# Nanobody substitutions against a Campylobacter heavy-metal-associated domain

The surface this nanobody covers is a helical face and its neighbouring loops, where a leucine, a phenylalanine and two cysteines lie among several lysines. It belongs to a heavy-metal-associated domain-containing protein from an unclassified Campylobacter.

Target: MRKILLLSLVCGALFAQREIEIQVGKIHCNLCAASIKFALQKCEGVISVEAKEGEKKAVVIAEDSADTNAMIEALKNAKYEKAKILSIKQK

Starting nanobody: DVQLVESGGGLVQPGGSLRLSCAASGRTSSIYVMGWFRQAPGKEREFIGAIDWSDGDNYYALSEYGRFTISRDNSKNTLYLQMNSLRPEDTAVYYCAAKAASPDEDADPKQYWGQGTLVTVSS

Modelled complex:
Amino acid sequence: MRKILLLSLVCGALFAQREIEIQVGKIHCNLCAASIKFALQKCEGVISVEAKEGEKKAVVIAEDSADTNAMIEALKNAKYEKAKILSIKQK
Amino acid sequence: DVQLVESGGGLVQPGGSLRLSCAASGRTSSIYVMGWFRQAPGKEREFIGAIDWSDGDNYYALSEYGRFTISRDNSKNTLYLQMNSLRPEDTAVYYCAAKAASPDEDADPKQYWGQGTLVTVSS
């Protein structure tokens, strides 16, 4: 995987991402939003995380290979014990 | 319970630097995230950023907080805010906050606040 020629032949990057919506309960404050971002950004394959005060879900952009069960476990470890996947969409 | 005490505020000239401290005591082993807020006179409280208490990874609310650095000393249960290139608009009361797991497993995590420390940036 160190040669540029091999990477340039992989078109899967255009379809290798998913948008994942995760229920986290109402996000009551900015510190709560930060803790959700910390937990999800540590998961392998996560590209970006959106969590905002006042919302009830987090939105994750991740590689297709990313493990959504690991995302749920990370949120449960961060005390979001009722976390569950709401939707997964190809990007 | 968790107690938070801020210190290090004071009067500083524009362009100067100041380091704020927040010492945590009590049930500190249950803390999992800490952060800094500020409130200027007549304005709503503004989130600056947070730090993951398990590994020290940090997050800033907006890119304009690039003059600020959040850090910790885990051995002293102390959160820091290093503020550089201070401007008059940074004048505010600065608050430390923490979230900690409740001793009751069924209860939601609790958020704790310090009393605040005043920073005045003026010629």

All structures and binding outcomes here are computed predictions, not laboratory measurements. Numbering is sequential along each chain and follows no antibody scheme. Each variant is made from, and compared with, the reference: the best design so far, initially the starting nanobody.

## A97N+A101E+P109Q

Problem: What does A97N+A101E+P109Q, all in CDR3, do to binding?

Solution: The variant is predicted to bind far more weakly. In the reference, binder P109 rests against target K79, while the two alanines graze target L31 and K79. Larger polar groups may fit poorly here, but the variant has no reliable modelled placement to confirm this.

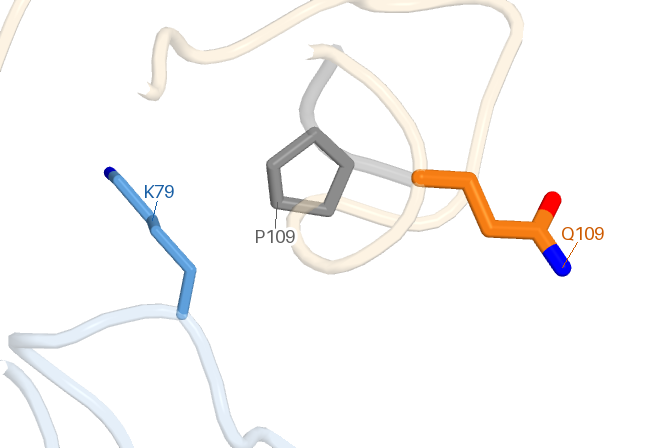
P109Q overlaid on the reference pose near target K79, with the old side chain gray, the new one orange and the target blue. In every panel, a dashed line is a polar contact in that particular model; the description keeps to bonds found in a majority of the models.

## V33I+D55S

Problem: How does V33I+D55S, spanning CDR1 and CDR2, fare?

Solution: Predicted affinity decreases. Binder V33 sits against target L31, S35 and F38, and binder D55 forms a salt bridge with target K42. The new contacts are uncertain, but isoleucine adds bulk and serine removes a charge, so either could be responsible.

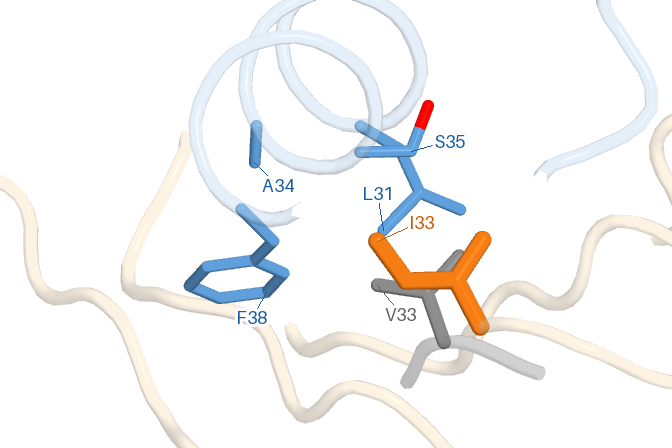
V33I with target L31, A34, S35 and F38.

## Y32M+D52V

Problem: Is Y32M+D52V, also in CDR1 and CDR2, helpful or harmful?

Solution: It is predicted to be very harmful. Binder Y32 lies against target K79, and binder D52 both contacts target F38 and pairs with target K42. Valine cannot keep that salt bridge, a plausible cost, although the variant's position on the target is unresolved.

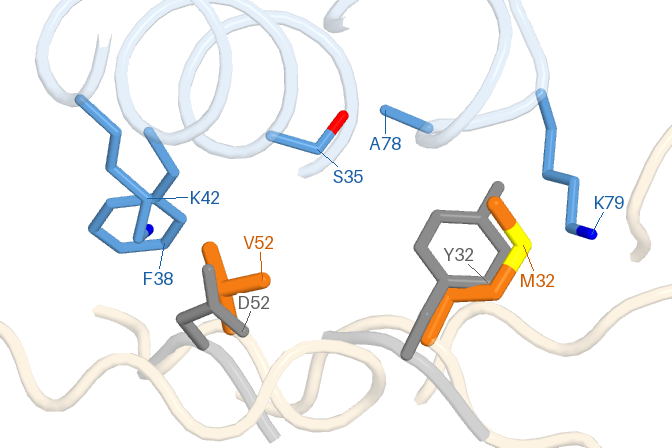
Y32M+D52V overlaid on the reference pose, with target S35, F38, K42, A78 and K79.

## A50R+D52N

Problem: What follows from A50R+D52N in CDR2?

Solution: Predicted affinity falls sharply, and no dependable complex emerges. Both original residues contact target F38. Arginine may be too large for the alanine's space, and asparagine keeps the aspartate's shape but loses the charge facing target K42.

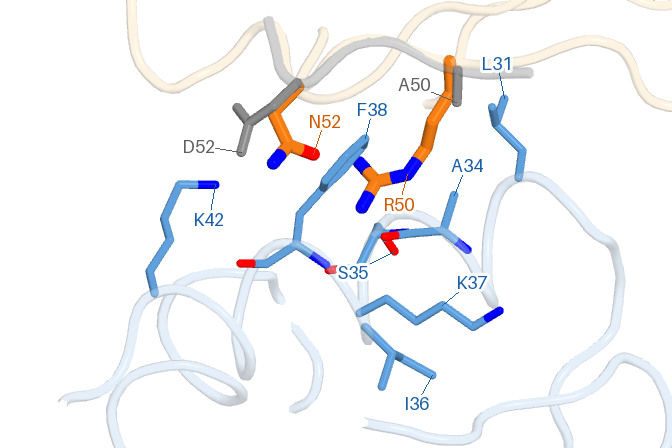
A50R+D52N superimposed on the reference pose, near target residues including F38 and K42.

## M34I+D52R+A101I

Problem: How does M34I+D52R+A101I, one substitution per CDR, compare?

Solution: The variant is predicted to bind more weakly. Binder M34 and A101 only brush the target, whereas D52R puts a positive charge where an acid pairs with target K42. Repulsion is a reasonable guess, though the new arrangement is uncertain.

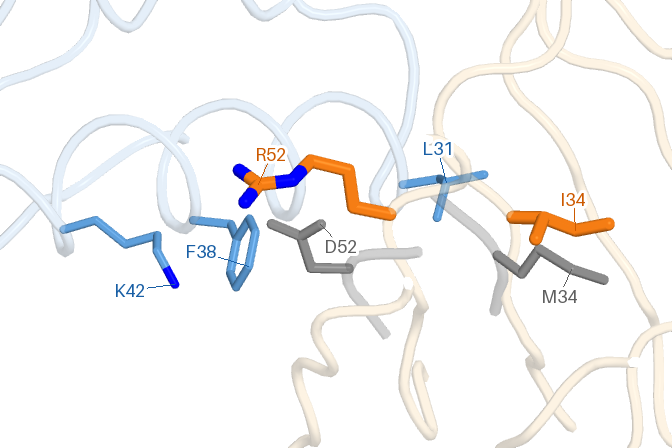
D52R and M34I with target L31, F38 and K42.

## Y32W+A50V+K99F

Problem: What is the effect of Y32W+A50V+K99F, across all three CDRs?

Solution: The combination is predicted to be strongly deleterious. In the reference, binder Y32 meets target K79, binder A50 meets target F38, and binder K99 meets target L31 and C32. Every replacement is bulkier, so crowding is possible, but without a trustworthy structure it cannot be located.

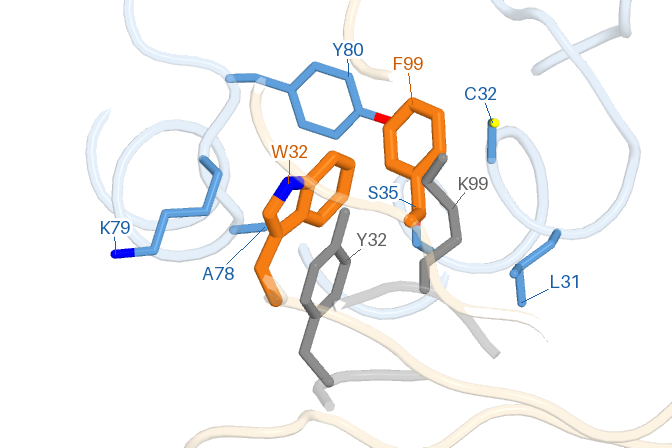
K99F and Y32W with target L31, C32, S35, A78, K79 and Y80.

## Y32K+A50D

Problem: What happens when Y32K+A50D adds charges to CDR1 and CDR2?

Solution: Much weaker binding is predicted, with no settled placement. Judging from the reference, the lysine would approach the like charge of target K79, and the aspartate would lose water against the ring of target F38. Either could be costly.

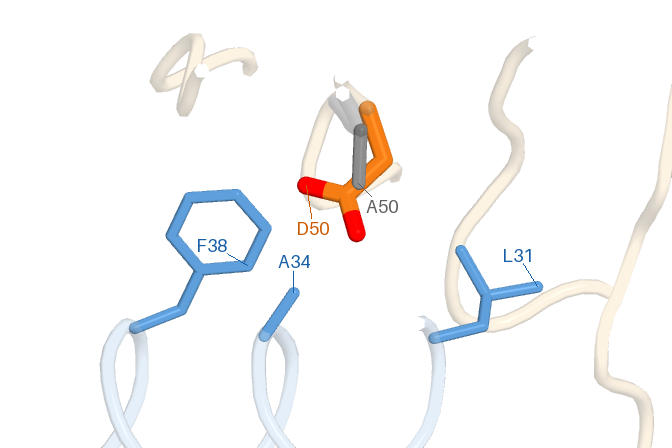
A50D overlaid on the reference pose, with target L31, A34 and F38.

## G35V+N58Y

Problem: How do CDR1 and CDR2 respond to G35V+N58Y?

Solution: Predicted affinity decreases greatly. Binder G35 only skims target L31, as binder N58 does target F38. A light contact need not mean spare room, and glycine may permit a backbone shape that valine resists. The variant is modelled too uncertainly to tell.

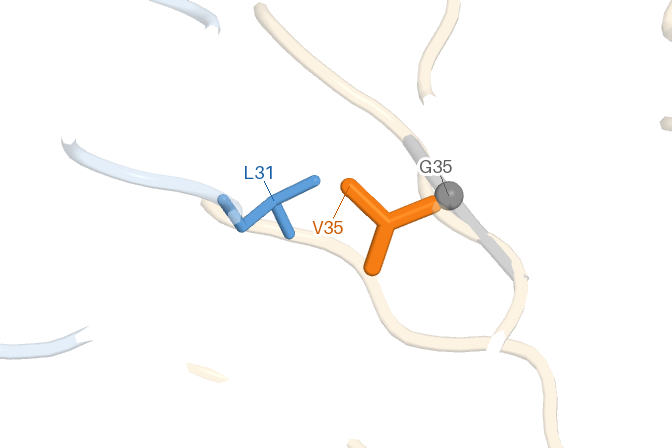
G35V superimposed on the reference pose, beside target L31.

## N58T+K99Y

Problem: What does N58T+K99Y, in CDR2 and CDR3, do?

Solution: The variant is predicted to bind far more tightly and becomes the reference. Binder Y99 keeps the lysine's contacts with target L31 and C32, reaches target C29 and S35, and hydrogen-bonds to target Y80. Binder F47, D57 and Q111 gain contacts with target L31, F38 and C29, respectively.

Binder T58, like the asparagine, hardly reaches target F38. An uncharged ring on a largely nonpolar patch therefore seems the likelier explanation, although neither substitution is tested alone.

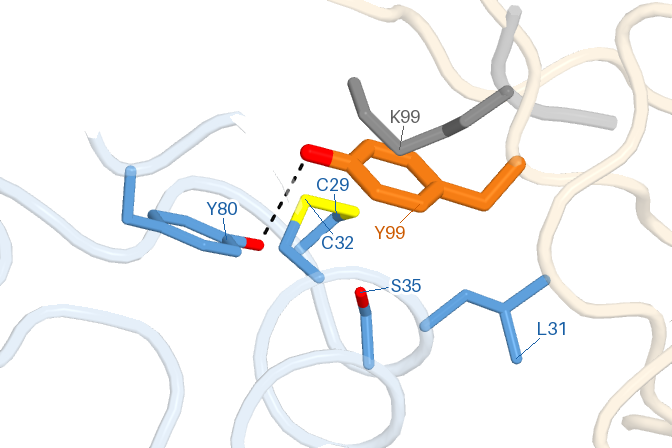
K99Y with target C29, L31, C32, S35 and Y80.

## V33L+Y99S+Q111D

Problem: How does V33L+Y99S+Q111D, in CDR1 and CDR3, compare with the new reference?

Solution: It is predicted to be very harmful. Serine is too small to cover the tyrosine's patch, and aspartate may lose the hydrogen bond from binder Q111 to the backbone of target L31. Leucine also adds bulk near target F38. These are inferences, since the variant cannot be placed reliably.

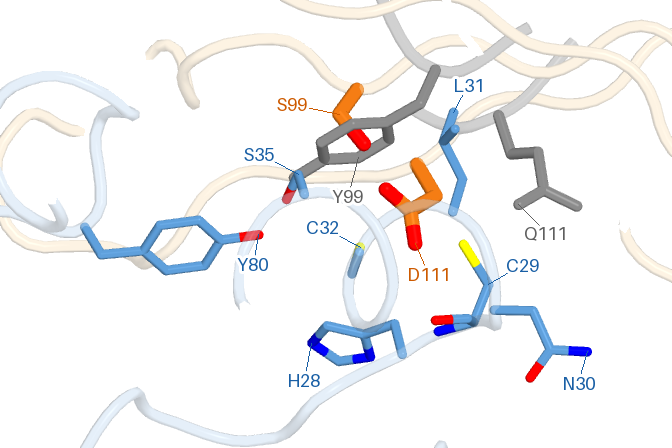
Y99S and Q111D with target residues including C29, L31, C32 and Y80.

## D52E+Q111L

Problem: What comes of D52E+Q111L in CDR2 and CDR3?

Solution: Predicted affinity drops steeply. Binder E52 still contacts target F38 and pairs with target K42. Binder L111 stays against target C29 and L31, but its side chain cannot make the backbone hydrogen bond. Binder Y59 and Y99 lose target K37 and C29, respectively, while binder Y32 gains target K79. The missing bond or the longer acid may matter, but these modest shifts do not fully explain so large a loss.

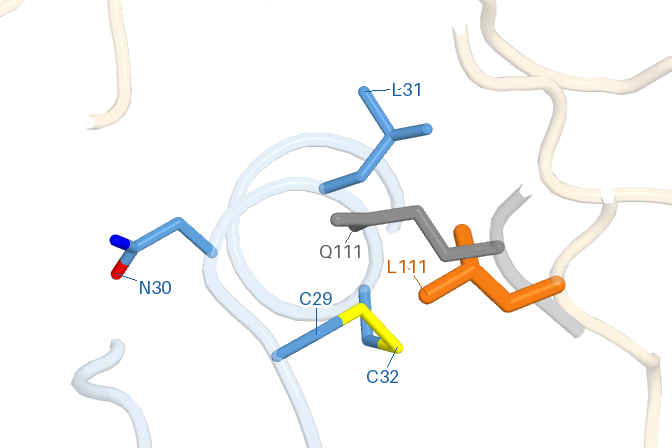
Q111L with target C29, N30, L31 and C32.

## V33M+Y99W

Problem: What results when V33M+Y99W enlarges side chains in CDR1 and CDR3?

Solution: The variant is predicted to bind much more weakly. Binder V33 and Y99 both lean on target L31 and S35, so enlarging them together may overfill a shared space. The new contacts remain unresolved.

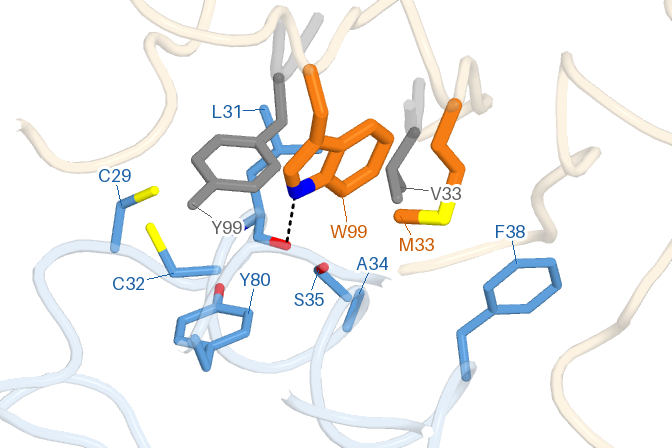
V33M+Y99W with target residues including L31, S35, F38 and Y80.

## T58E+A98K+Y99I

Problem: Is T58E+A98K+Y99I, in CDR2 and CDR3, beneficial or deleterious?

Solution: It is predicted to be strongly deleterious, and the binding geometry is unclear. Isoleucine cannot hydrogen-bond to target Y80 as tyrosine does, and the other substitutions bring charges near nonpolar target F38 and L31. Their shares of the loss cannot be separated.

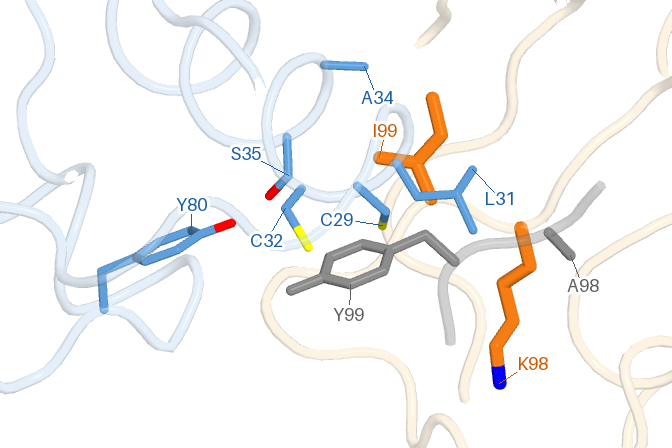
Y99I and A98K with target C29, L31, C32, A34, S35 and Y80.

## Y32L+Y99L+Q111E

Problem: How does Y32L+Y99L+Q111E, in CDR1 and CDR3, fare?

Solution: Predicted affinity increases, and this variant becomes the reference. Binder L99 keeps target L31 and C32 but gives up the tyrosine's other contacts. Binder E111 retains target C29 without the backbone hydrogen bond, and binder L32 just grazes target A78 and K79.

Elsewhere, binder V33 loses target L31, while binder A101 and P109 settle onto target K79 and Y80, respectively. A better-seated CDR3 may outweigh the lost hydrogen bonds, but no single substitution can be credited.

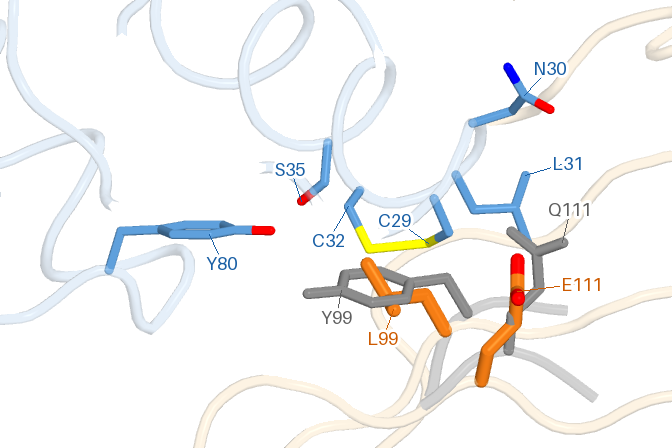
Y99L and Q111E with target C29, N30, L31, C32, S35 and Y80.

## I51M+L99R

Problem: What is the effect of I51M+L99R, in CDR2 and CDR3?

Solution: The variant is predicted to bind more weakly. Binder R99 keeps the leucine's contacts and adds hydrogen bonds to target S35, Y80 and the A78 backbone, while binder position 51 remains marginal. However, binder F47, A101 and P109 lose their respective contacts with target L31, K79 and Y80. The new bonds may not repay that loss and the cost of partly burying a charge.

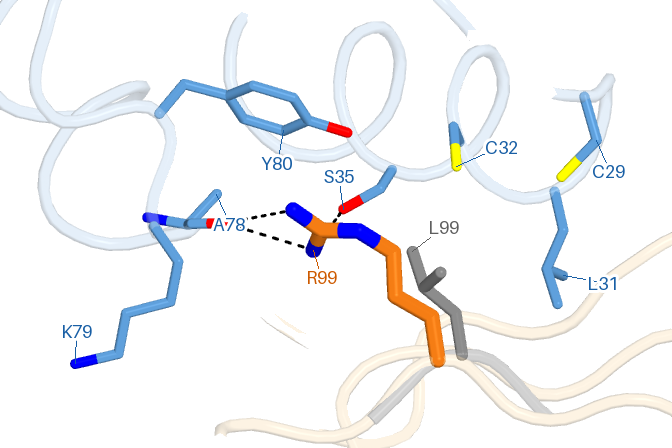
L99R with target residues including L31, C32, S35, A78 and Y80.

## L32V+D57K+L99G

Problem: What does L32V+D57K+L99G, across all three CDRs, do?

Solution: Predicted affinity decreases sharply. Binder G99 scarcely reaches target L31, binder K57 loses the aspartate's close contact with target F38, and binder V32 stays peripheral. Although binder V33 regains target L31, framework residues F37 and F47 lose target N30 and L31, respectively. Removing the leucine side chain plausibly leaves a gap.

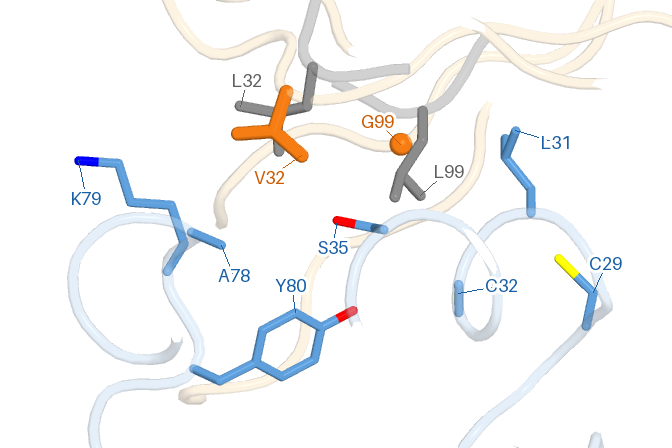
L99G and L32V with target residues including L31, C32, A78 and K79.

## V33L+L99R+E111D

Problem: How does V33L+L99R+E111D, in CDR1 and CDR3, compare?

Solution: It is predicted to be very harmful. Binder L33 adds a contact with target A34, binder R99 keeps target L31 and C32 without hydrogen bonds, and binder D111 moves from target C29 to L31. Binder F47, A101 and P109 lose the same contacts as with I51M+L99R, suggesting that arginine disturbs how the nanobody sits.

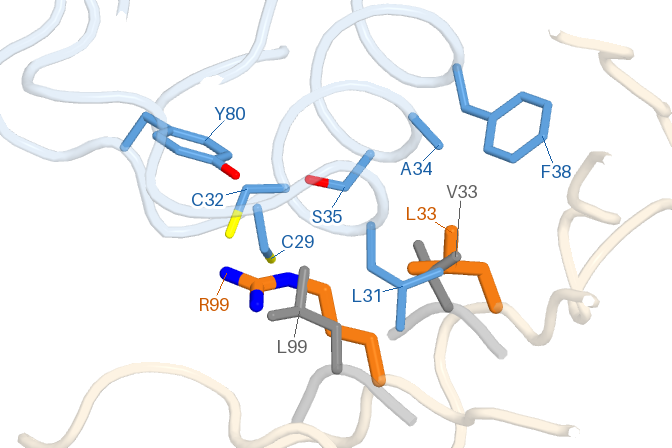
L99R and V33L with target residues including L31, C32, A34 and F38.

## The best design and what this target wants

The best design carries Y32L+N58T+K99L+Q111E relative to the start. It is predicted to bind far more tightly than the start, with a confidently modelled interface.

Final nanobody: DVQLVESGGGLVQPGGSLRLSCAASGRTSSILVMGWFRQAPGKEREFIGAIDWSDGDTYYALSEYGRFTISRDNSKNTLYLQMNSLRPEDTAVYYCAALAASPDEDADPKEYWGQGTLVTVSS

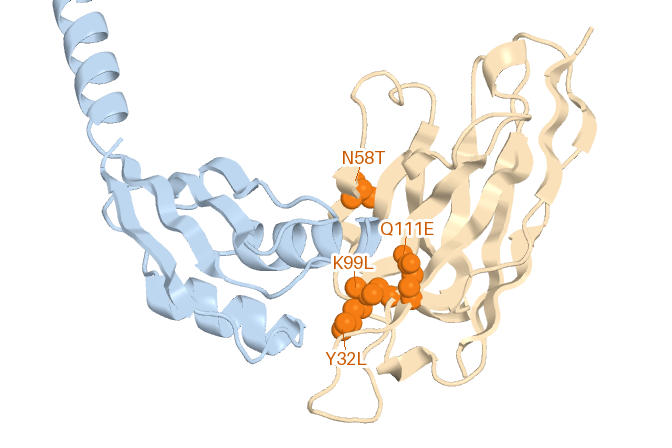
The final complex, with the target pale blue, the binder pale orange and side chains that differ from the start as orange spheres.

The predictions favor uncharged cover for target L31 and C32. Leucine or tyrosine at binder position 99 supplies it, while framework F37 and F47 cover target N30 and L31. Hydrophobicity alone is no guarantee, since variants with phenylalanine, tryptophan or isoleucine at 99 fare poorly alongside other substitutions. In the best design, CDR3 also places A101 and P109 on the target's K79–Y80 loop and E111 on target C29.

Around target F38, the predictions favor compact binder V33 and A50, supported by D57 and Y59, with binder aspartates D52 and D55 pairing with target K42.

They disfavor variants that enlarge binder positions 33, 35 or 50, replace those aspartates, or put arginine, serine or glycine at 99, though each of these comes with other changes. Extra hydrogen bonds are not expected to help when they cost packing elsewhere in the interface.